Q: The target is an Activator of Hsp90 ATPase-like protein from Solirubrobacter, or possibly one domain of it.

Target sequence: MPVVNRDVVLPCDRERAWELITEPAELEEWFGEAVEFEAAEDAPLRVRDGDQTREGVVEEVTEGERIVFRWGDSRVEWRLEDAVSGTRFLVTEHRYARDTVTWGPKLLALSAASALCLA

Starting binder sequence: QSFFEVVFQELIKNIENSDENFDPEFQKEFFKIFKRLAKRMGASDEEIEYLFKQIAQLFEEKNQ

Predicted complex (target, then binder):
Amino acid sequence: MPVVNRDVVLPCDRERAWELITEPAELEEWFGEAVEFEAAEDAPLRVRDGDQTREGVVEEVTEGERIVFRWGDSRVEWRLEDAVSGTRFLVTEHRYARDTVTWGPKLLALSAASALCLA
Amino acid sequence: QSFFEVVFQELIKNIENSDENFDPEFQKEFFKIFKRLAKRMGASDEEIEYLFKQIAQLFEEKNQ
Repeated sequence: MPVVNRDVVLPCDRERAWELITEPAELEEWFGEAVEFEAAEDAPLRVRDGDQTREGVVEEVTEGERIVFRWGDSRVEWRLEDAVSGTRFLVTEHRYARDTVTWGPKLLALSAASALCLA
Repeated sequence: QSFFEVVFQELIKNIENSDENFDPEFQKEFFKIFKRLAKRMGASDEEIEYLFKQIAQLFEEKNQ
């Protein structure tokens, strides 16, 4: 079973990092063009990313630390860990289909965005 | 130090320390997202083109 692992250090504290990965307005900067998302168990999610729209559900939330969600045949875990120069954001995706999210470019762009002190 | 300088230095660090393959599909997706971010910061089309050229050079150097 294929597993994708990616991580990046965000040059911000954990509280700001949590906002970047949970607030729809923030997610629309790096994750997709139209995002419906709520960090709560059983909450539905919907993300439009280019020509693709993905729908799913949030399965687990530990505030400030971890979110697990699924969509299609994939299960995704987002984690935050303390790091020396900020907060490490780790993505693990267990995927069964070719048409999964390309996490690398998204995380690189997110790191750049977190340095801009977005309002 | 300008926000563009801070962003560029962070990109350099992340690219140099990455095991990621910066192939053309990676770069296409990255530039789509970064263009959106740069526009929200008020960057002109000319500034965006300049930044894209500088960042593309970083990807090319890493891929050597």

Where does this minibinder sit?

A: Mainly along the target's helix from Gly104 to Leu118, a largely nonpolar surface interrupted by Lys106 and Ser111. Nearby lie a strand carrying Arg6 and an acidic patch of Glu28, Glu29 and Glu33. The binder's first two helices make most of the contacts. All structures and outcomes here are computed, and none is measured.

Q: Each step mutates the best design so far and is compared with it. What does Glu29Arg do in the binder's second helix?

A: It is predicted to destabilize the complex severely and is dropped. The binder's Glu29 rests on the target's Pro105 and pairs with Lys106, though it also lies near the like-charged Asp49. With arginine, no reliable pose emerges. A positive charge beside Lys106 may be the trouble.

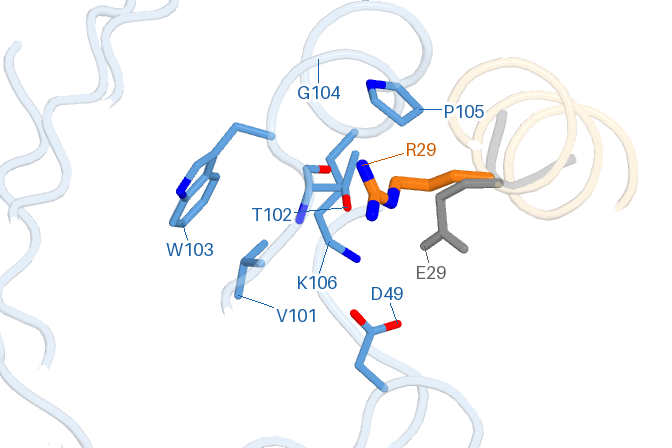
Glu29Arg laid onto the earlier design's pose near target Asp49, Pro105 and Lys106, with the old side chain gray, the new one orange and target residues blue. Here and below, any dashes link polar atoms that lie close in one sampled model; the text goes by what most predictions agree on, which may be fewer bonds.

Q: And Lys32Ile, a turn further along?

A: The predicted effect is neutral, so lysine stays. Its salt bridge to the target's Asp49 disappears, and isoleucine finds no lasting partner. That bridge seems to contribute little.

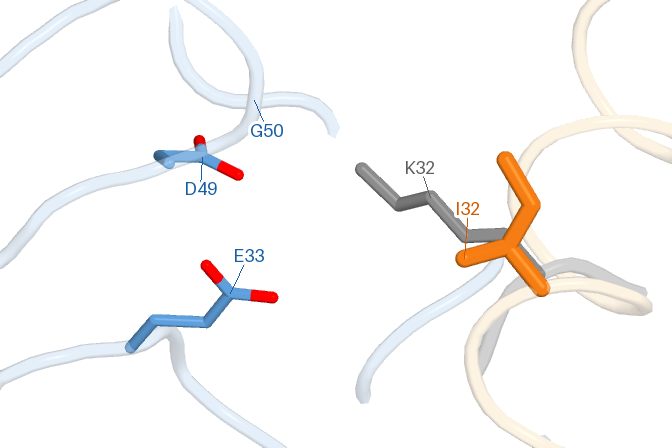
Lys32Ile beside target Glu33, Asp49 and Gly50.

Q: What about Phe30Val in the same helix?

A: This variant is a poorer predicted binder and is set aside. Phe30 lies across the target's Pro105, Leu108 and Ala109, whereas the valine variant cannot be placed with confidence. Valine is probably too short to cover that patch.

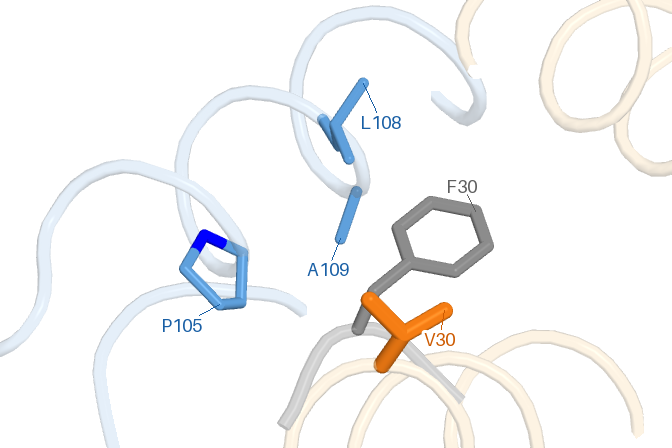
Phe30Val with target Pro105, Leu108 and Ala109.

Q: How does Val7Ile fare in the first helix?

A: It is predicted to stabilize the complex and becomes the best design so far. Valine touches the target's Leu116, and isoleucine, one carbon larger, also reaches Ala112. Elsewhere, the binder's Ile15 takes over from Asn14 against Leu108, and its Ile33 meets Pro105. Fuller nonpolar packing may explain the gain.

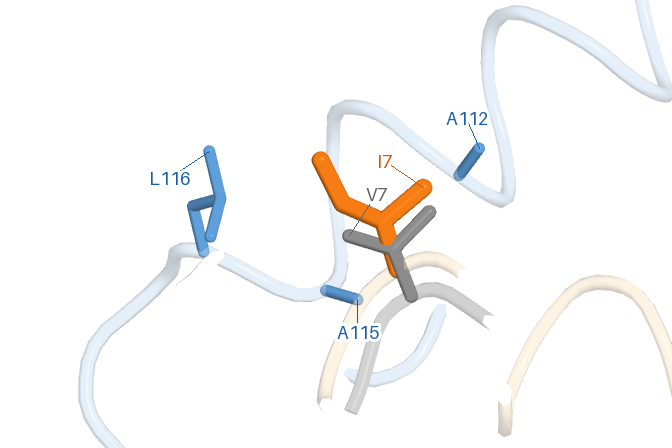
Val7Ile with target Ala112, Ala115 and Leu116.

Q: With Ile7 in place, what does Phe26Val do in the second helix?

A: It is predicted to be strongly deleterious and is discarded. The ring of Phe26 covers the target's Gly104, Pro105 and Leu108, and without it the pose becomes uncertain. Glycine has no side chain, so it likely leaves room that a broad ring fills and valine cannot.

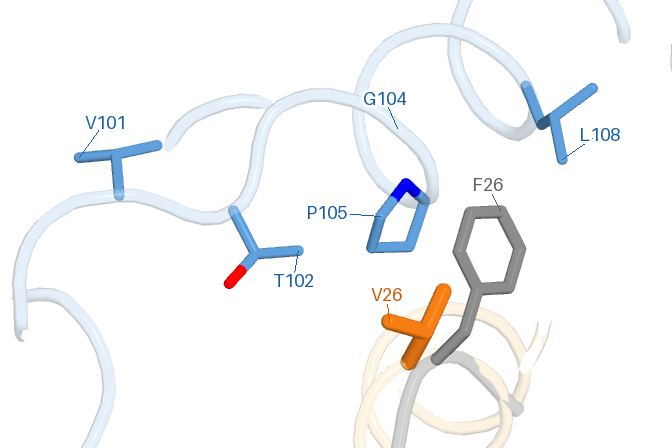
Phe26Val near target Gly104, Pro105 and Leu108.

Q: And Arg40Tyr, toward the far end of that helix?

A: The result is a poorer predicted binder, so arginine remains. Arg40 lies against the target's Glu29, forms a salt bridge with it and hydrogen bonds to the Glu28 backbone. Tyrosine keeps only the packing, and contacts shift elsewhere in the interface. A neutral ring may suit this acidic patch less well.

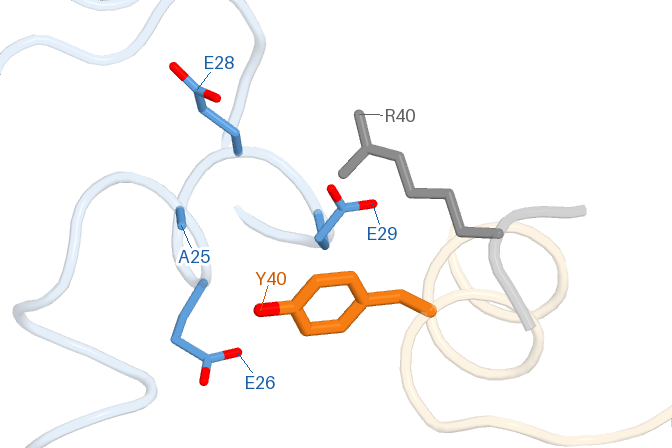
Arg40Tyr beside target Glu26, Glu28 and Glu29.

Q: What happens with Asn14Leu in the first helix?

A: It is predicted to destabilize the complex and is not kept. Asn14 hydrogen bonds to the target's Ser111. Leucine presses against Ser111 and Leu108 but cannot make that bond, and the binder's Val6, Glu10 and Ile15 each lose a contact. The added nonpolar surface apparently does not compensate.

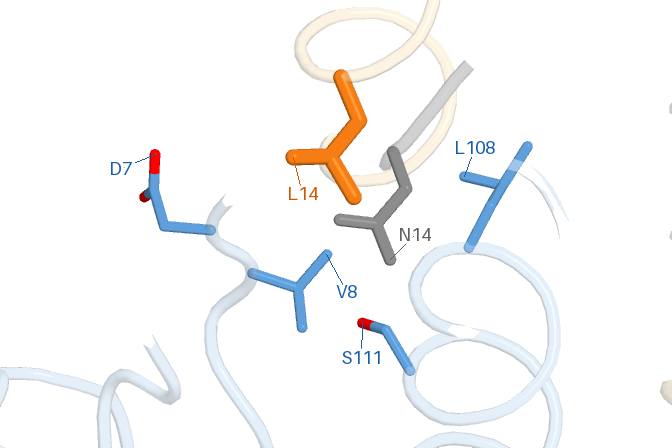
Asn14Leu with target Val8, Leu108 and Ser111.

Q: What about Phe22Tyr, in the loop between those helices?

A: This mutation is predicted to be neutral, and phenylalanine stays. Either ring only grazes the target's Leu108, so the added hydroxyl seems to have little to act on.

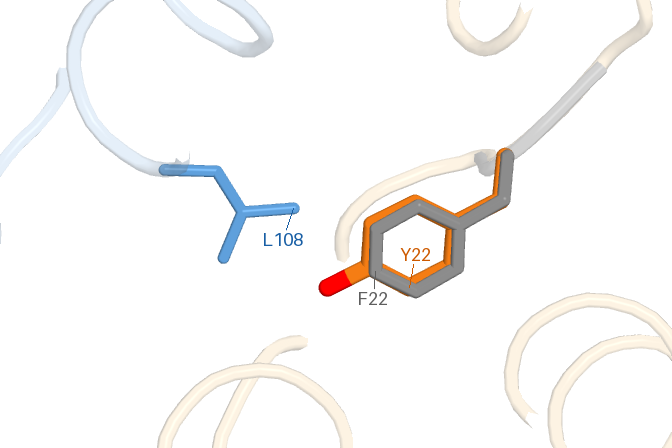
Phe22Tyr near target Leu108.

Q: How does Asn14Thr compare?

A: It is predicted to be beneficial and is carried forward. Threonine preserves asparagine's hydrogen bond to the target's Ser111 and adds packing against Leu108. Having both a hydroxyl and a methyl group plausibly suits a spot where polar and nonpolar surfaces meet.

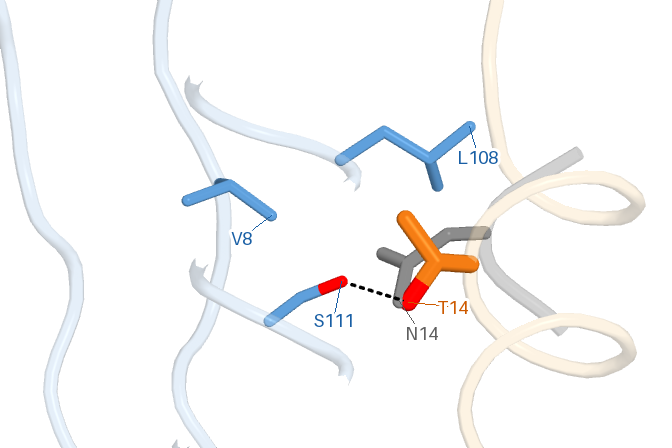
Asn14Thr with target Val8, Leu108 and Ser111.

Q: From that design, what does Glu10Gln do, one turn earlier?

A: It gives a better predicted binder, which is now the best design so far. Both side chains fit against the target's Pro11, Ser111 and Ala115, but glutamine adds a hydrogen bond to Ser111. Its amide can donate such bonds and avoids a charge on a largely nonpolar surface, either of which may help. The binder's Ile7 meanwhile loses touch with Ala112.

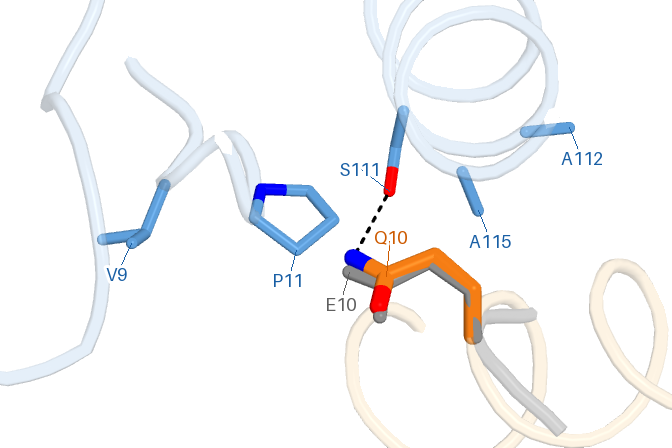
Glu10Gln among target Val9, Pro11, Ser111 and Ala115.

Q: And Thr14Ile?

A: A large destabilization is predicted, so threonine is retained. Isoleucine still meets the target's Leu108 and Ser111 and reaches Val8, but the hydrogen bond is gone. The binder's Gln10 also loses its packing on Ser111, and Ile15 its packing on Leu108. Since both residues are branched near the backbone, the missing hydroxyl or the extra bulk is the likely cause.

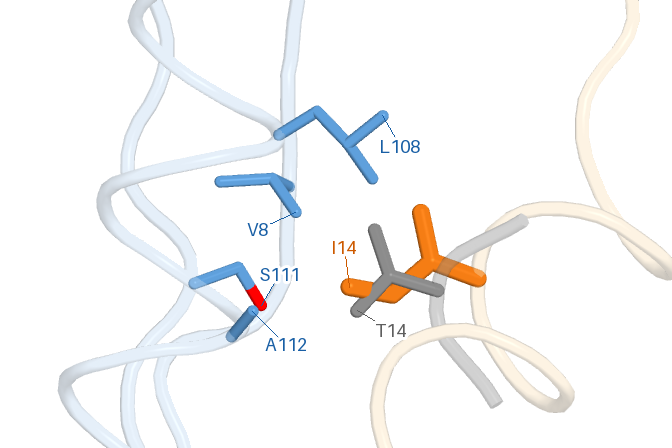
Thr14Ile with target Val8, Leu108, Ser111 and Ala112.

Q: What does Phe52Leu do in the third helix?

A: Predicted binding is essentially unchanged, and the mutation is not adopted. Neither residue makes lasting contact with the target. The salt bridge from the binder's Arg40 to the target's Glu29 disappears, which suggests it is dispensable.

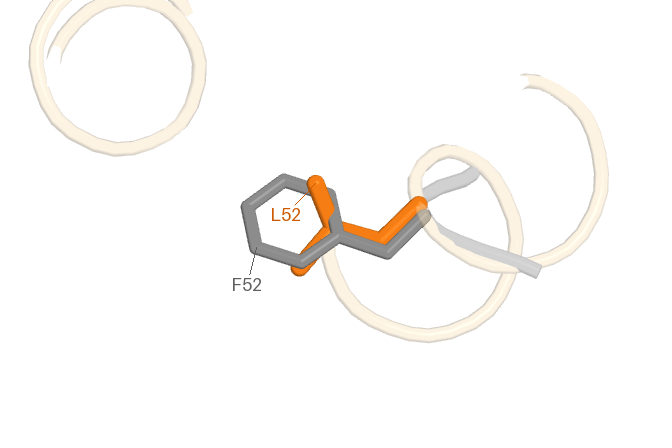
Phe52Leu, with no target residue close enough to be drawn.

Q: How about Arg36Tyr in the second helix?

A: It is predicted to be deleterious and is left out. Arg36 lies along the target's Glu33, pairs with its charge and hydrogen bonds to the Glu28 backbone. Tyrosine merely brushes Glu28, presumably lacking the charge and flexibility to replace those interactions.

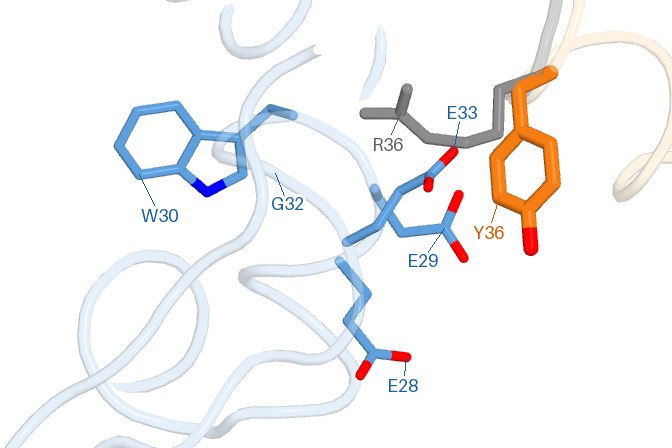
Arg36Tyr near target Glu28, Glu29 and Glu33.

Q: And Phe30Met?

A: This is a far poorer predicted binder, so Phe30 stays. Where phenylalanine sits on the target's Pro105, Leu108 and Ala109, methionine yields no trustworthy pose. Taken with the valine result, this suggests that the patch needs a broad, rigid ring more than just a nonpolar side chain.

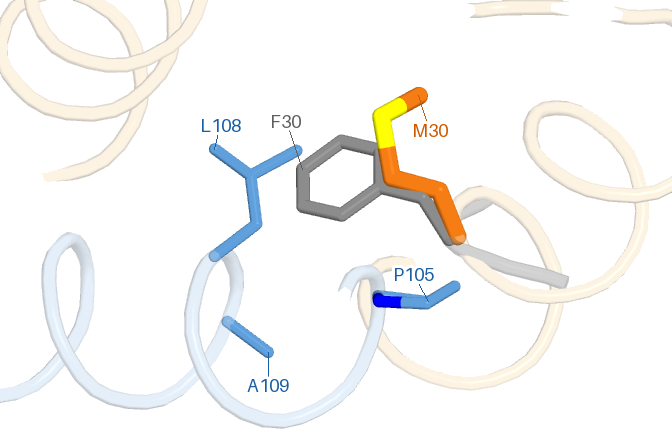
Phe30Met with target Pro105, Leu108 and Ala109.

Q: What does Phe22Tyr do now that Gln10 and Thr14 are present?

A: It is again predicted to be neutral and is not kept. Both rings skim the target's Leu108, and although the binder's Ile7 regains Ala112, no clear benefit follows.

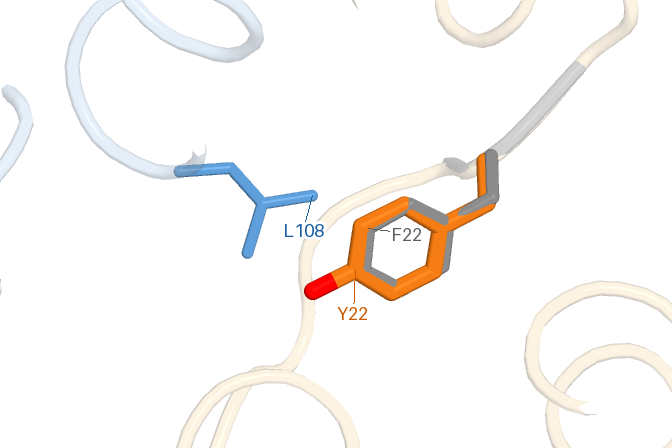
Phe22Tyr beside target Leu108.

Q: What about the reversal Ile7Val?

A: The predicted stability of the complex is about the same, and isoleucine remains. Here both residues contact only the target's Leu116. Isoleucine's earlier advantage may depend on reaching Ala112, which it does not do in this design.

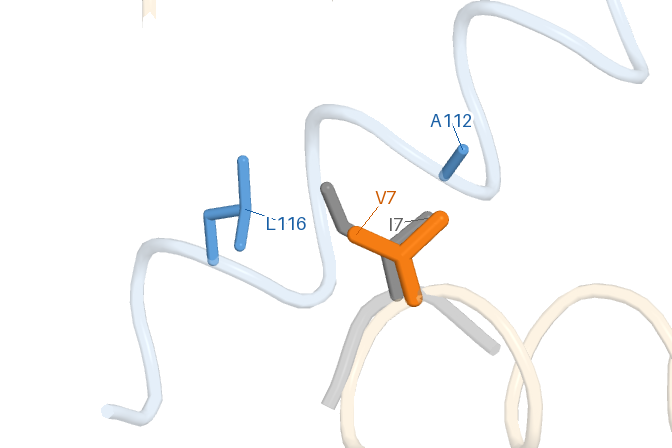
Ile7Val with target Ala112 and Leu116.

Q: And Val6Leu, next door?

A: It is predicted to stabilize the complex and joins the best design so far. Valine touches the target's Ala115, while the longer leucine reaches Leu118 and Ala119 instead. The binder's Ile7 moves from Leu116 to Ala112 and Ala115, and Gln10 gains a hydrogen bond to the target's Val9 backbone. The first helix seems to seat better, even though Arg40 loses its salt bridge.

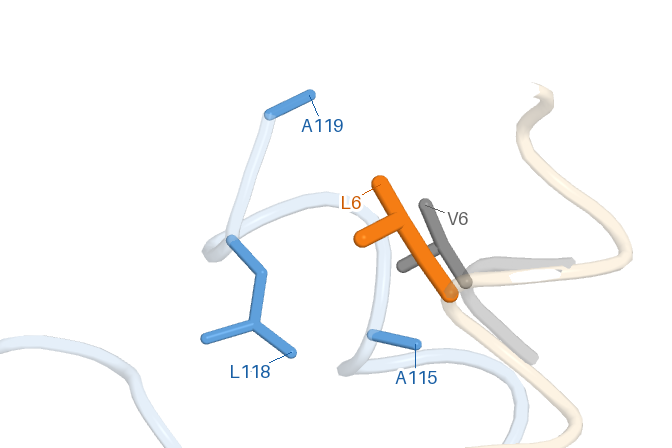
Val6Leu with target Ala115, Leu118 and Ala119.

Q: With Leu6 in place, how does Thr14Leu fare?

A: The mutation is predicted to be highly deleterious and is dropped. Leucine touches the target's Val8 and Leu108 but gives up threonine's packing and hydrogen bond at Ser111. The binder's Leu6, Ile7 and Gln10 also lose contacts. As before, a larger side chain with no polar group appears to unsettle this helix.

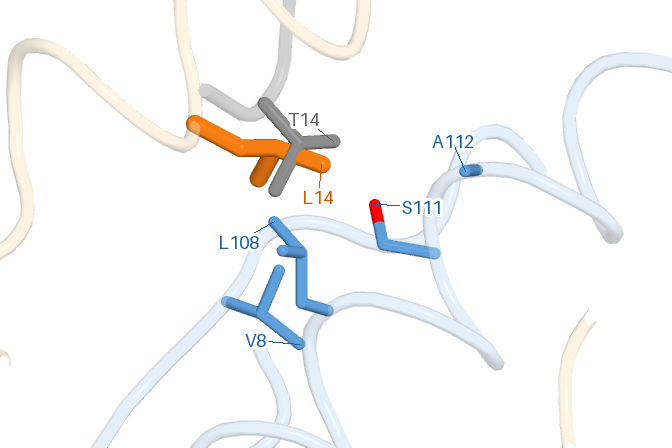
Thr14Leu with target Val8, Leu108, Ser111 and Ala112.

Q: Which design is best overall?

A: The one carrying Val6Leu/Val7Ile/Glu10Gln/Asn14Thr, all in the first helix. It is a far better predicted binder than the start, and its interface is modelled with confidence.

Final sequence: QSFFELIFQQLIKTIENSDENFDPEFQKEFFKIFKRLAKRMGASDEEIEYLFKQIAQLFEEKNQ

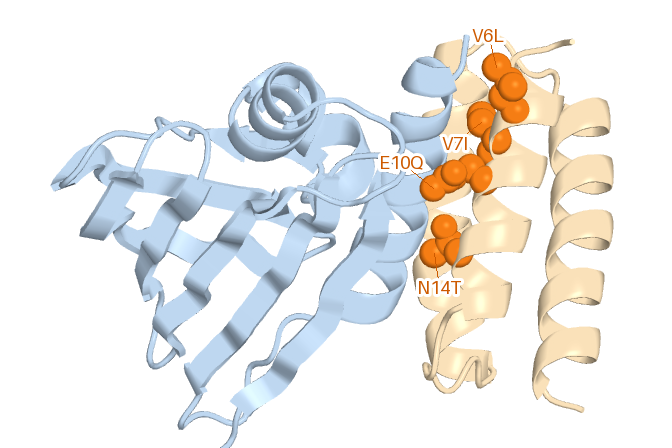
The whole final complex, with the target pale blue, the binder pale orange and the side chains that differ from the start as orange spheres.

Q: What does this target want from a binder?

A: The predictions favor aromatic rings at binder positions 26 and 30, covering the target's Gly104, Pro105, Leu108 and Ala109. The binder's Leu11, Ile15, Ile33, Leu37 and Phe59 surround them with nonpolar packing, though these positions are not varied. Toward the other end of the target helix, leucine is favored at binder position 6, while position 7 accepts isoleucine or valine, depending on context.

The target's Ser111 is best served by neutral polar partners, glutamine at binder position 10 and threonine at 14. At the acidic patch, arginine is preferred to tyrosine at binder positions 36 and 40. Binder positions 22, 32 and 52 tolerate the substitutions tried.

The predictions argue against replacing either central ring with an aliphatic side chain, putting leucine or isoleucine at position 14, or placing arginine at binder position 29, near the target's Lys106.